# Side-chain choices in a minibinder against an addiction module antidote protein

The target was an addiction module antidote protein, the antitoxin of a bacterial toxin–antitoxin pair.

Target sequence: MKNLNRASVSHDDALVRELRTDPAFAAEYLQAAMEDTEEPAVLLIALRHVSEAYGMADVAKAAGIKRESLYRALSPKGNPTLKTLTAVLKAVGLRLAVAPGSSGQQPACA

Starting 63-residue minibinder: MSEALLRVWFKALVRVARQKFPGLSDEEIGREAGREFARNEPEAHRQYRRARGLPPNAEAEAQ

Backbone model:
């Protein structure tokens, strides 16, 4: 039974459902988060959402790290190593790549 | 949910829309992503517009 007093968390649940049901969207979500340099914590939160969508325990197992370590690394105050980042991306079917360092294009937001 | 996260969510929808409709202009892609956001997650879309200072009805105001 849904708890109506938890309306403030409904947006996270909707996002996690979208990520779980659409791997192409999950890949684009992580790419957008990696390109967004305004809020460093956003990448951590995005990685956590994708990991929750795939299953935190399953992602941690695929990445070869403990679930508690993964959760801690992806918390808002976390500082994941490059190894942890790469392992999470690989676990969800992605790999780390580099591109030219120009600003990403921005569509009109009107 | 934070404004930054909602921005990233919208950017992801834009990236998906570009793959689905490669011939559209940036403005047309933005409208498609906004419609998708509002259609599938209306409360998140209203929160996104409120955080950006936009009117709550994106389809009526996106022209």
């Amino acid at each position: 039974m849904k708890n109506l007093n938890r309306a403030s968390v409904s947006h996270d649940d909707a996002l996690v459902r979208e990520l779980r049901t659409d791997p192409a969207f999950a890949a684009e979500y992580l790419q957008a988060a990696m390109e967004d340099t305004e809020e460093p914590a956003v990448l951590l939160i995005a990685l956590r959402h994708v990991s929750e969508a795939y299953g935190m325990a399953d992602v941690a197992k695929a990445a070869g790290i403990k679930r508690e370590s993964l959760y801690r690394a992806l918390s808002p105050k976390g500082n994941p190593t490059l190894k942890t980042l790469t392992a999470v991306l690989k676990a969800v079917g992605l790999r780390l790549a580099v591109a030219p360092g120009s600003s990403g294009q921005q569509p009109a937001c009107a | 949910m934070s404004e930054a996260l909602l921005r990233v969510w919208f950017k992801a929808l834009v990236r998906v829309a570009r793959q689905k409709f490669p011939g559209l202009s940036d403005e047309e892609i933005g409208r498609e992503a906004g419609r998708e956001f509002a259609r599938n997650e209306p409360e998140a879309h209203r929160q996104y517009r409120r955080a950006r200072g936009l009117p709550p009805n994106a389809e009526a105001e996106a022209q």

The site was largely helical, combining hydrophobic target residues (Leu15, Phe25, Tyr29, Ile45) with acidic ones (Asp12, Glu28, Glu35, Asp36). The binder's first helix lay along it. All structures and binding outcomes here were computed, not measured in experiments.

## 1. Asp26Ile/Ala62Tyr

Asp26Ile/Ala62Tyr was predicted to leave complex formation essentially unaffected. These binder positions, in helices 2 and 4, made no steady target contact before or after replacement, which probably explained their tolerance. The starting sequence remained the working design.

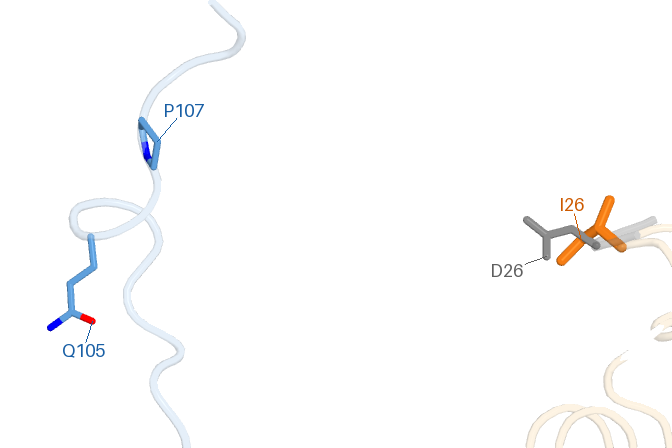
Binder Asp26Ile, with the old side chain in gray, the new one in orange, and target Gln105 and Pro107 in blue. In every panel, a dashed line is a polar contact in that particular model; only those that persist from model to model count as bonds in the text.

## 2. Ala4Met/Arg18Tyr

Ala4Met/Arg18Tyr was expected to weaken binding and was set aside. In helix 1, binder Ala4 had grazed target Glu39 and Val42, while binder Arg18 had no steady partner. The variant could not be placed reliably, leaving the cause unresolved.

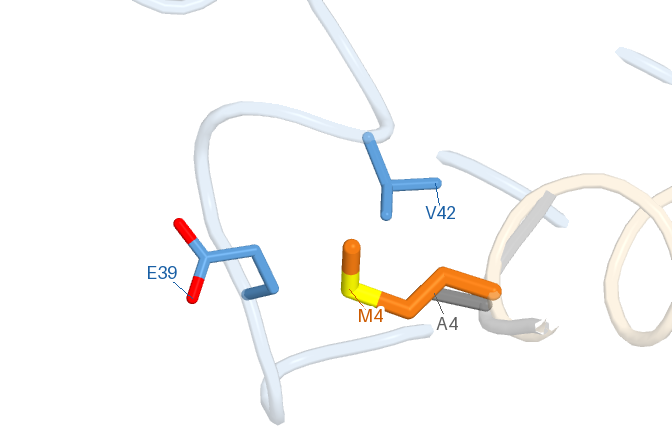
Binder Ala4Met beside target Glu39 and Val42.

## 3. Val16Leu

The Val16Leu variant brought no clear predicted gain or loss and was not retained. Valine in helix 1 rested against target Phe25 and Glu28; leucine kept both and reached target Ala24. Either aliphatic side chain apparently covered this patch adequately.

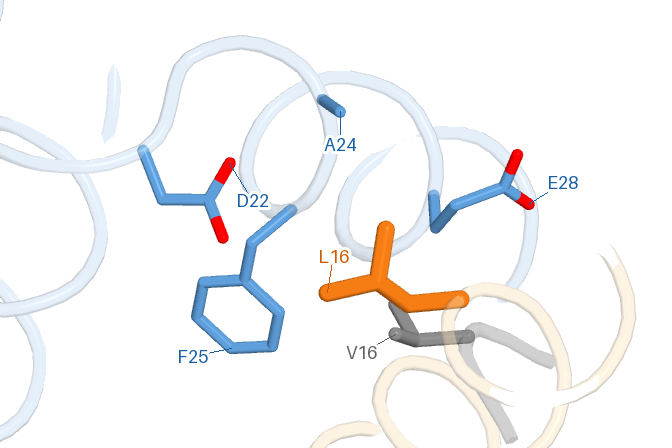
Binder Val16Leu with target Asp22, Ala24, Phe25 and Glu28.

## 4. Met1Leu/Asn40Ser

Met1Leu/Asn40Ser strongly favored complex formation in the predictions and became the working design. At the binder's N-terminus, leucine preserved methionine's contacts with target His11 and Asp12 and added target Leu15. In helix 2, serine met target Glu18, where asparagine had lacked a steady contact. Better packing at either position could have contributed.

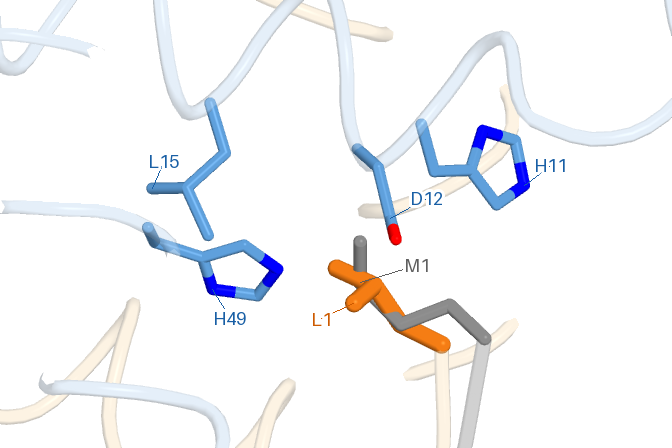
Binder Met1Leu with target His11, Asp12, Leu15 and His49.

## 5. Ala4Ser/Arg15Pro

Ala4Ser/Arg15Pro was expected to weaken binding greatly and was dropped. Binder Ala4 had been peripheral, but Arg15, also in helix 1, had formed salt bridges with target Glu28 and Glu35 and a hydrogen bond to target Gln31. No dependable complex emerged. Proline removed the charge and may have disrupted the helix, though its effect was not isolated.

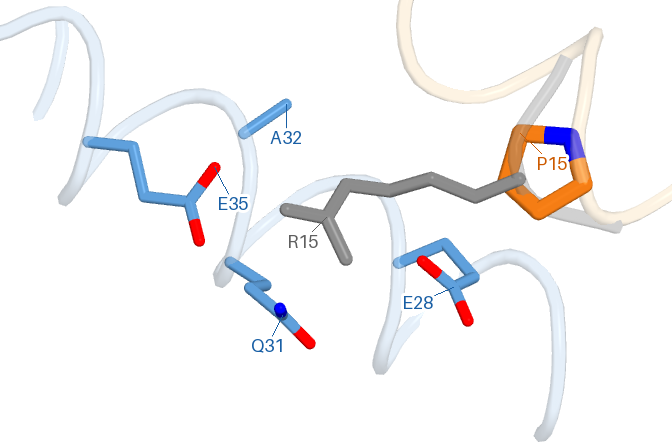
Binder Arg15Pro with target Glu28, Gln31, Ala32 and Glu35.

## 6. Arg7Leu/Arg15Ile

The Arg7Leu/Arg15Ile variant was dropped, with far worse predicted binding. The two helix 1 arginines had paired with target Asp36 (position 7) and target Glu28 and Glu35 (position 15). The variant's placement was uncertain, plausibly because hydrocarbon side chains could not replace those salt bridges.

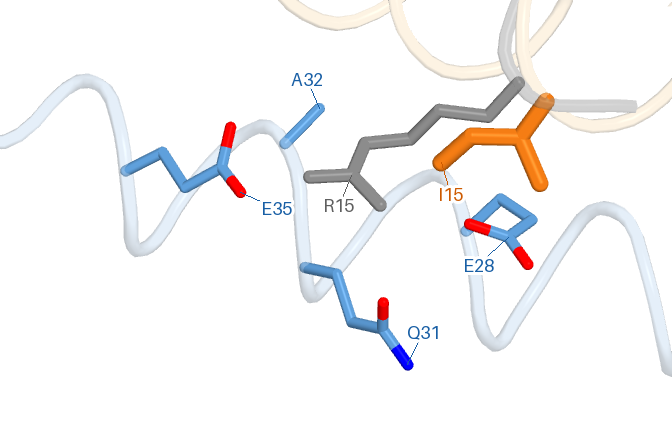
Binder Arg15Ile laid onto the earlier pose, with target Glu28, Gln31, Ala32 and Glu35.

## 7. Glu36Arg

Glu36Arg favored modelled complex formation and entered the working design. Glutamate in helix 2 had no steady partner, whereas arginine bridged to target Glu18 and Asp22. Binder Lys20 also paired with target Asp22, and binder Ser40 hydrogen-bonded to target Glu18. Better charge matching apparently outweighed the lost bridge between binder Arg15 and target Glu28.

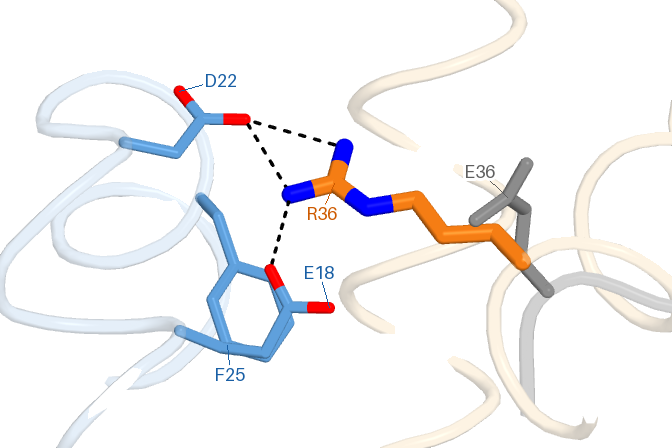
Binder Glu36Arg with target Glu18, Asp22 and Phe25.

## 8. Arg15Leu/Arg36Glu

Arg15Leu/Arg36Glu was expected to weaken binding sharply and was discarded. The binder docked differently, with its Leu15 against target Phe25, Glu28 and Tyr29. Position 15 lost its bridge to target Glu35, and position 36 those to target Glu18 and Asp22. The new packing seemed a poor substitute.

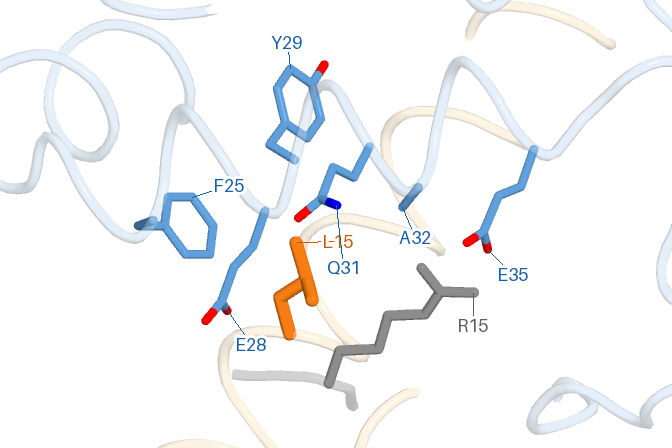
Binder Arg15Leu with target Phe25, Glu28, Tyr29, Gln31, Ala32 and Glu35.

## 9. Trp9Tyr/Ala44Leu

The Trp9Tyr/Ala44Leu variant was dropped, being predicted to bind worse. In helix 1, tryptophan had covered target Leu15 and Phe25; tyrosine kept both, reached target Tyr29 and hydrogen-bonded to target Glu18. Binder position 44, in helix 3, touched target His11 either way. Elsewhere, binder Lys11 lost its bridge to target Asp36 while binder Arg7 gained one to target Glu38. These mixed changes did not explain the decline.

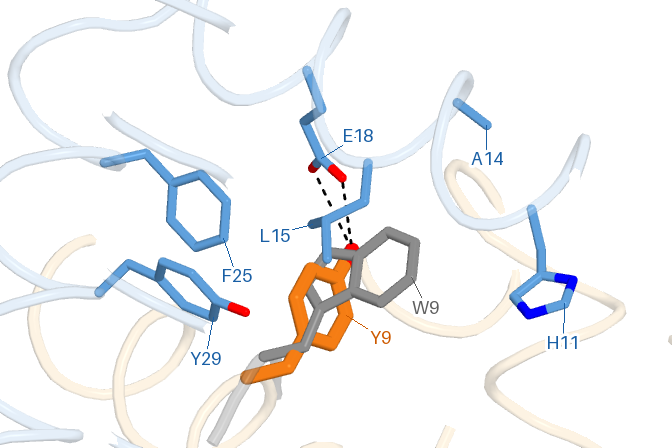
Binder Trp9Tyr with target His11, Ala14, Leu15, Glu18, Phe25 and Tyr29.

## 10. Leu6Ile/Ala12Gly

Leu6Ile/Ala12Gly left predicted complex formation about the same, so the working design stood. In helix 1, position 6 stayed off the interface, while glycine only brushed target Phe25, Glu28 and Tyr29, where alanine had nestled. A restored bridge between binder Arg15 and target Glu28 may have compensated.

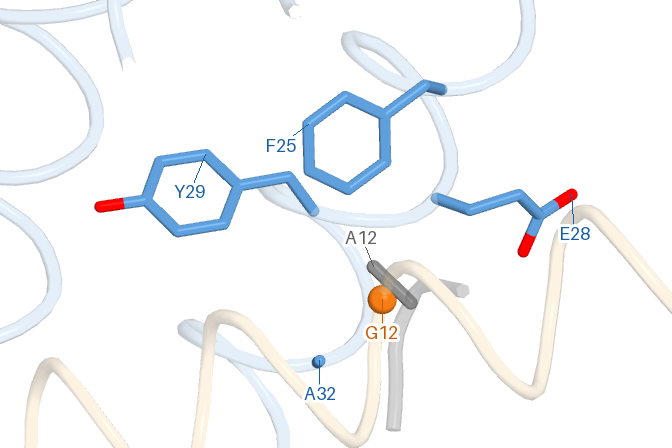
Binder Ala12Gly with target Phe25, Glu28, Tyr29 and Ala32.

## 11. Lys11Trp/Arg15Val

Lys11Trp/Arg15Val was expected to weaken binding greatly and was rejected. Helix 1 lost the lysine's bridge to target Asp36 and the arginine's to target Glu35. In a different binding arrangement, tryptophan met target Ala32, Asp36, Gln106 and Pro107, and valine met target Phe25 and Glu28. Even a hydrogen bond from tryptophan to target Asp36 apparently could not offset the missing charges.

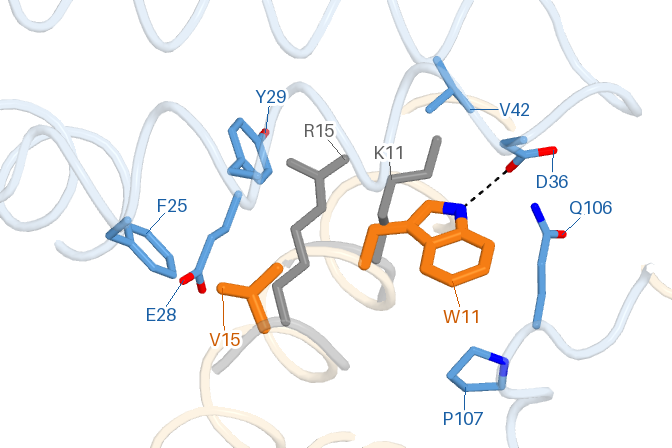
Binder Lys11Trp/Arg15Val, the old binder laid onto the new pose, with target Phe25, Glu28, Tyr29, Asp36, Val42, Gln106 and Pro107.

## 12. Arg36Glu/Glu41Arg

The Arg36Glu/Glu41Arg variant was predicted to bind better and became the working design. In a binder loop, Glu41 had contacted target His11 and Ala14; arginine instead bridged to target Asp12 and lay against target Leu15. The binder shifted, bringing its Leu1 onto target Ala41, Val42 and Pro76, while its positions 20 and 36 lost their salt bridges.

Only Glu41Arg distinguished this sequence from the lower-ranked design 4, isolating that replacement's benefit. Charge pairing and a more hydrophobic seat for binder Leu1 probably both helped.

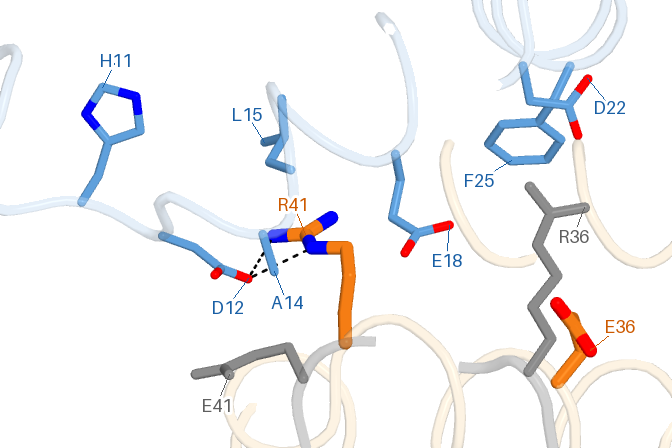
Binder Arg36Glu/Glu41Arg with target His11, Asp12, Ala14, Leu15, Glu18, Asp22 and Phe25.

## 13. Phe37Leu/Arg41Glu

Phe37Leu/Arg41Glu strongly disfavored computed complex formation and was not kept. Binder position 41 gave up target Asp12 and Leu15 for target His11 and Ala14, and binder Leu1 left its hydrophobic seat. This reversal was the likelier cause, although position 37 in helix 2, without steady target contacts, might have affected folding.

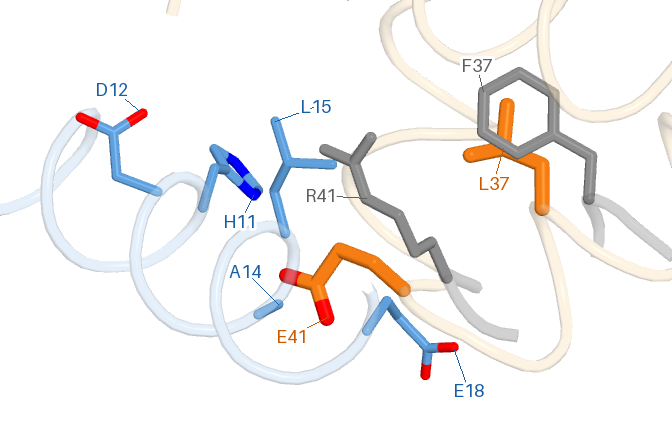
Binder Phe37Leu/Arg41Glu with target His11, Asp12, Ala14, Leu15 and Glu18.

## 14. Tyr48Asn

Tyr48Asn was expected to weaken binding severely and was discarded. Tyrosine in helix 3 had leaned on target Ala110; asparagine found no steady partner. As the binder shifted, its Phe10, Val14 and Arg41 lost target Ala110, Pro107 and Leu15, respectively. The ring may have helped hold the target's C-terminal tail.

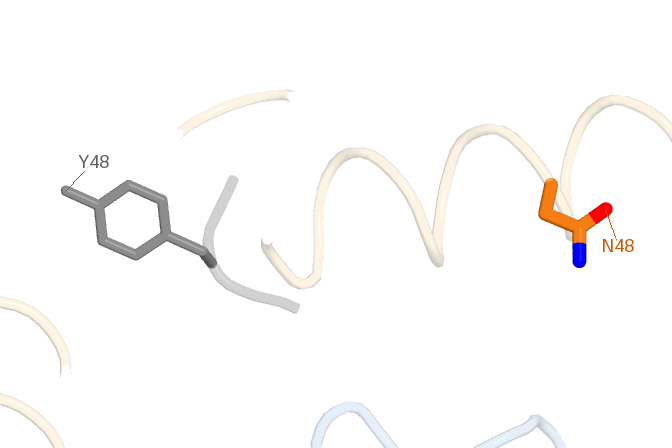
Binder Tyr48Asn, the old binder laid onto the new pose, with no target residue near enough to draw.

## 15. Leu5Lys

The Leu5Lys variant was dropped, with much poorer predicted binding. Leucine in helix 1 had fitted against target Val42, Ile45 and His49. Lysine kept only target Ile45 and bridged to target Asp12, while binder Leu1 lost its seat. A charge seemed ill suited to this largely nonpolar patch, even with a partner.

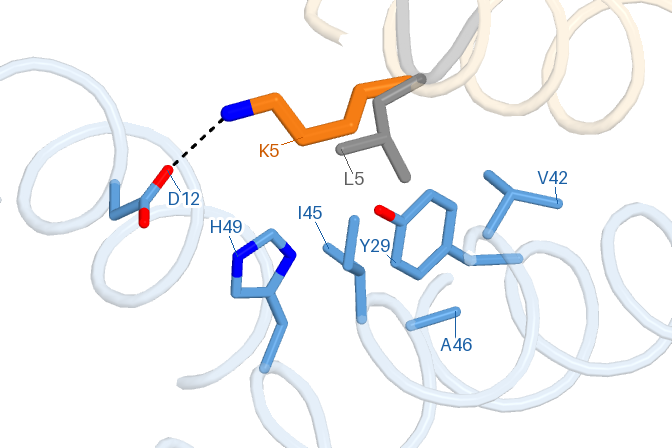
Binder Leu5Lys with target Asp12, Tyr29, Val42, Ile45, Ala46 and His49.

## 16. Arg15Glu

Arg15Glu was predicted to strongly disfavor complex formation and was rejected. Arginine had bridged target Glu28 and Glu35; glutamate yielded no reliable placement, probably through repulsion by those acids. This single replacement showed that position 15 mattered by itself.

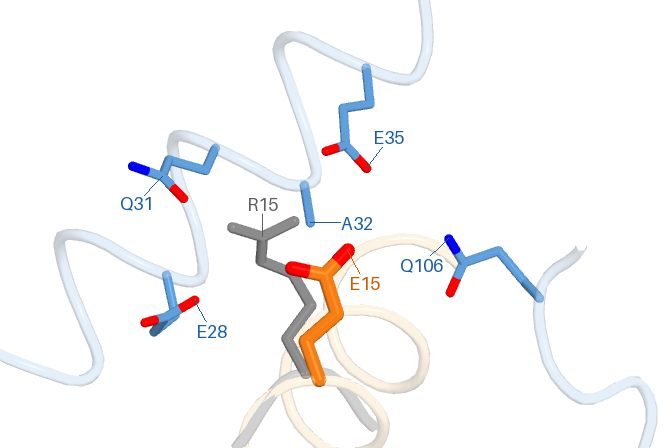
Binder Arg15Glu laid onto the earlier pose, with target Glu28, Gln31, Ala32, Glu35 and Gln106.

## What the predictions favored

Design 12 ranked best overall, carrying Met1Leu/Asn40Ser/Glu41Arg, with far better predicted binding than the start and a confidently modelled interface.

Its sequence: LSEALLRVWFKALVRVARQKFPGLSDEEIGREAGREFARSRPEAHRQYRRARGLPPNAEAEAQ

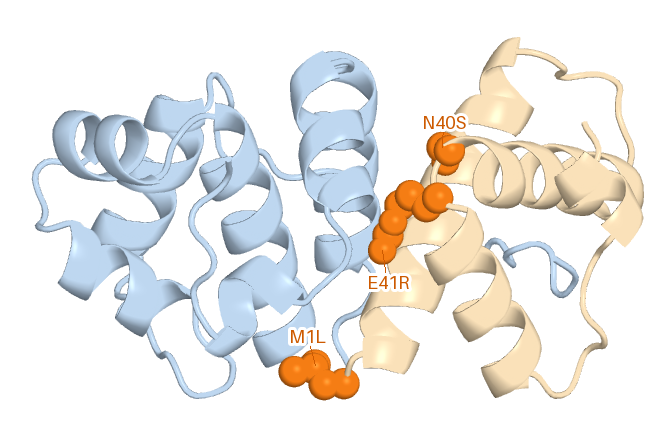
The final complex, target pale blue and binder pale orange, with side chains that differ from the start as orange spheres.

The predictions favored a hydrophobic face along helix 1 and the N-terminus: binder Leu1 and Leu5 near target Val42, and binder Val8, Trp9, Ala12 and Val16 over target Phe25 and Tyr29. Binder Tyr48 supplied a ring against the target's tail, and the small Ser40 sat against target Glu18.

Around this face, they favored positive charge: binder Arg15 facing target Glu28 and Glu35, binder Arg41 facing target Asp12, and possibly binder Arg7 facing target Asp36. Binder Arg36 also helped but was never combined with Arg41.

They argued against lysine at position 5, asparagine at 48, and giving up the arginine at 15, a change that always accompanied a large predicted loss. Extra contacts alone did not ensure a better design.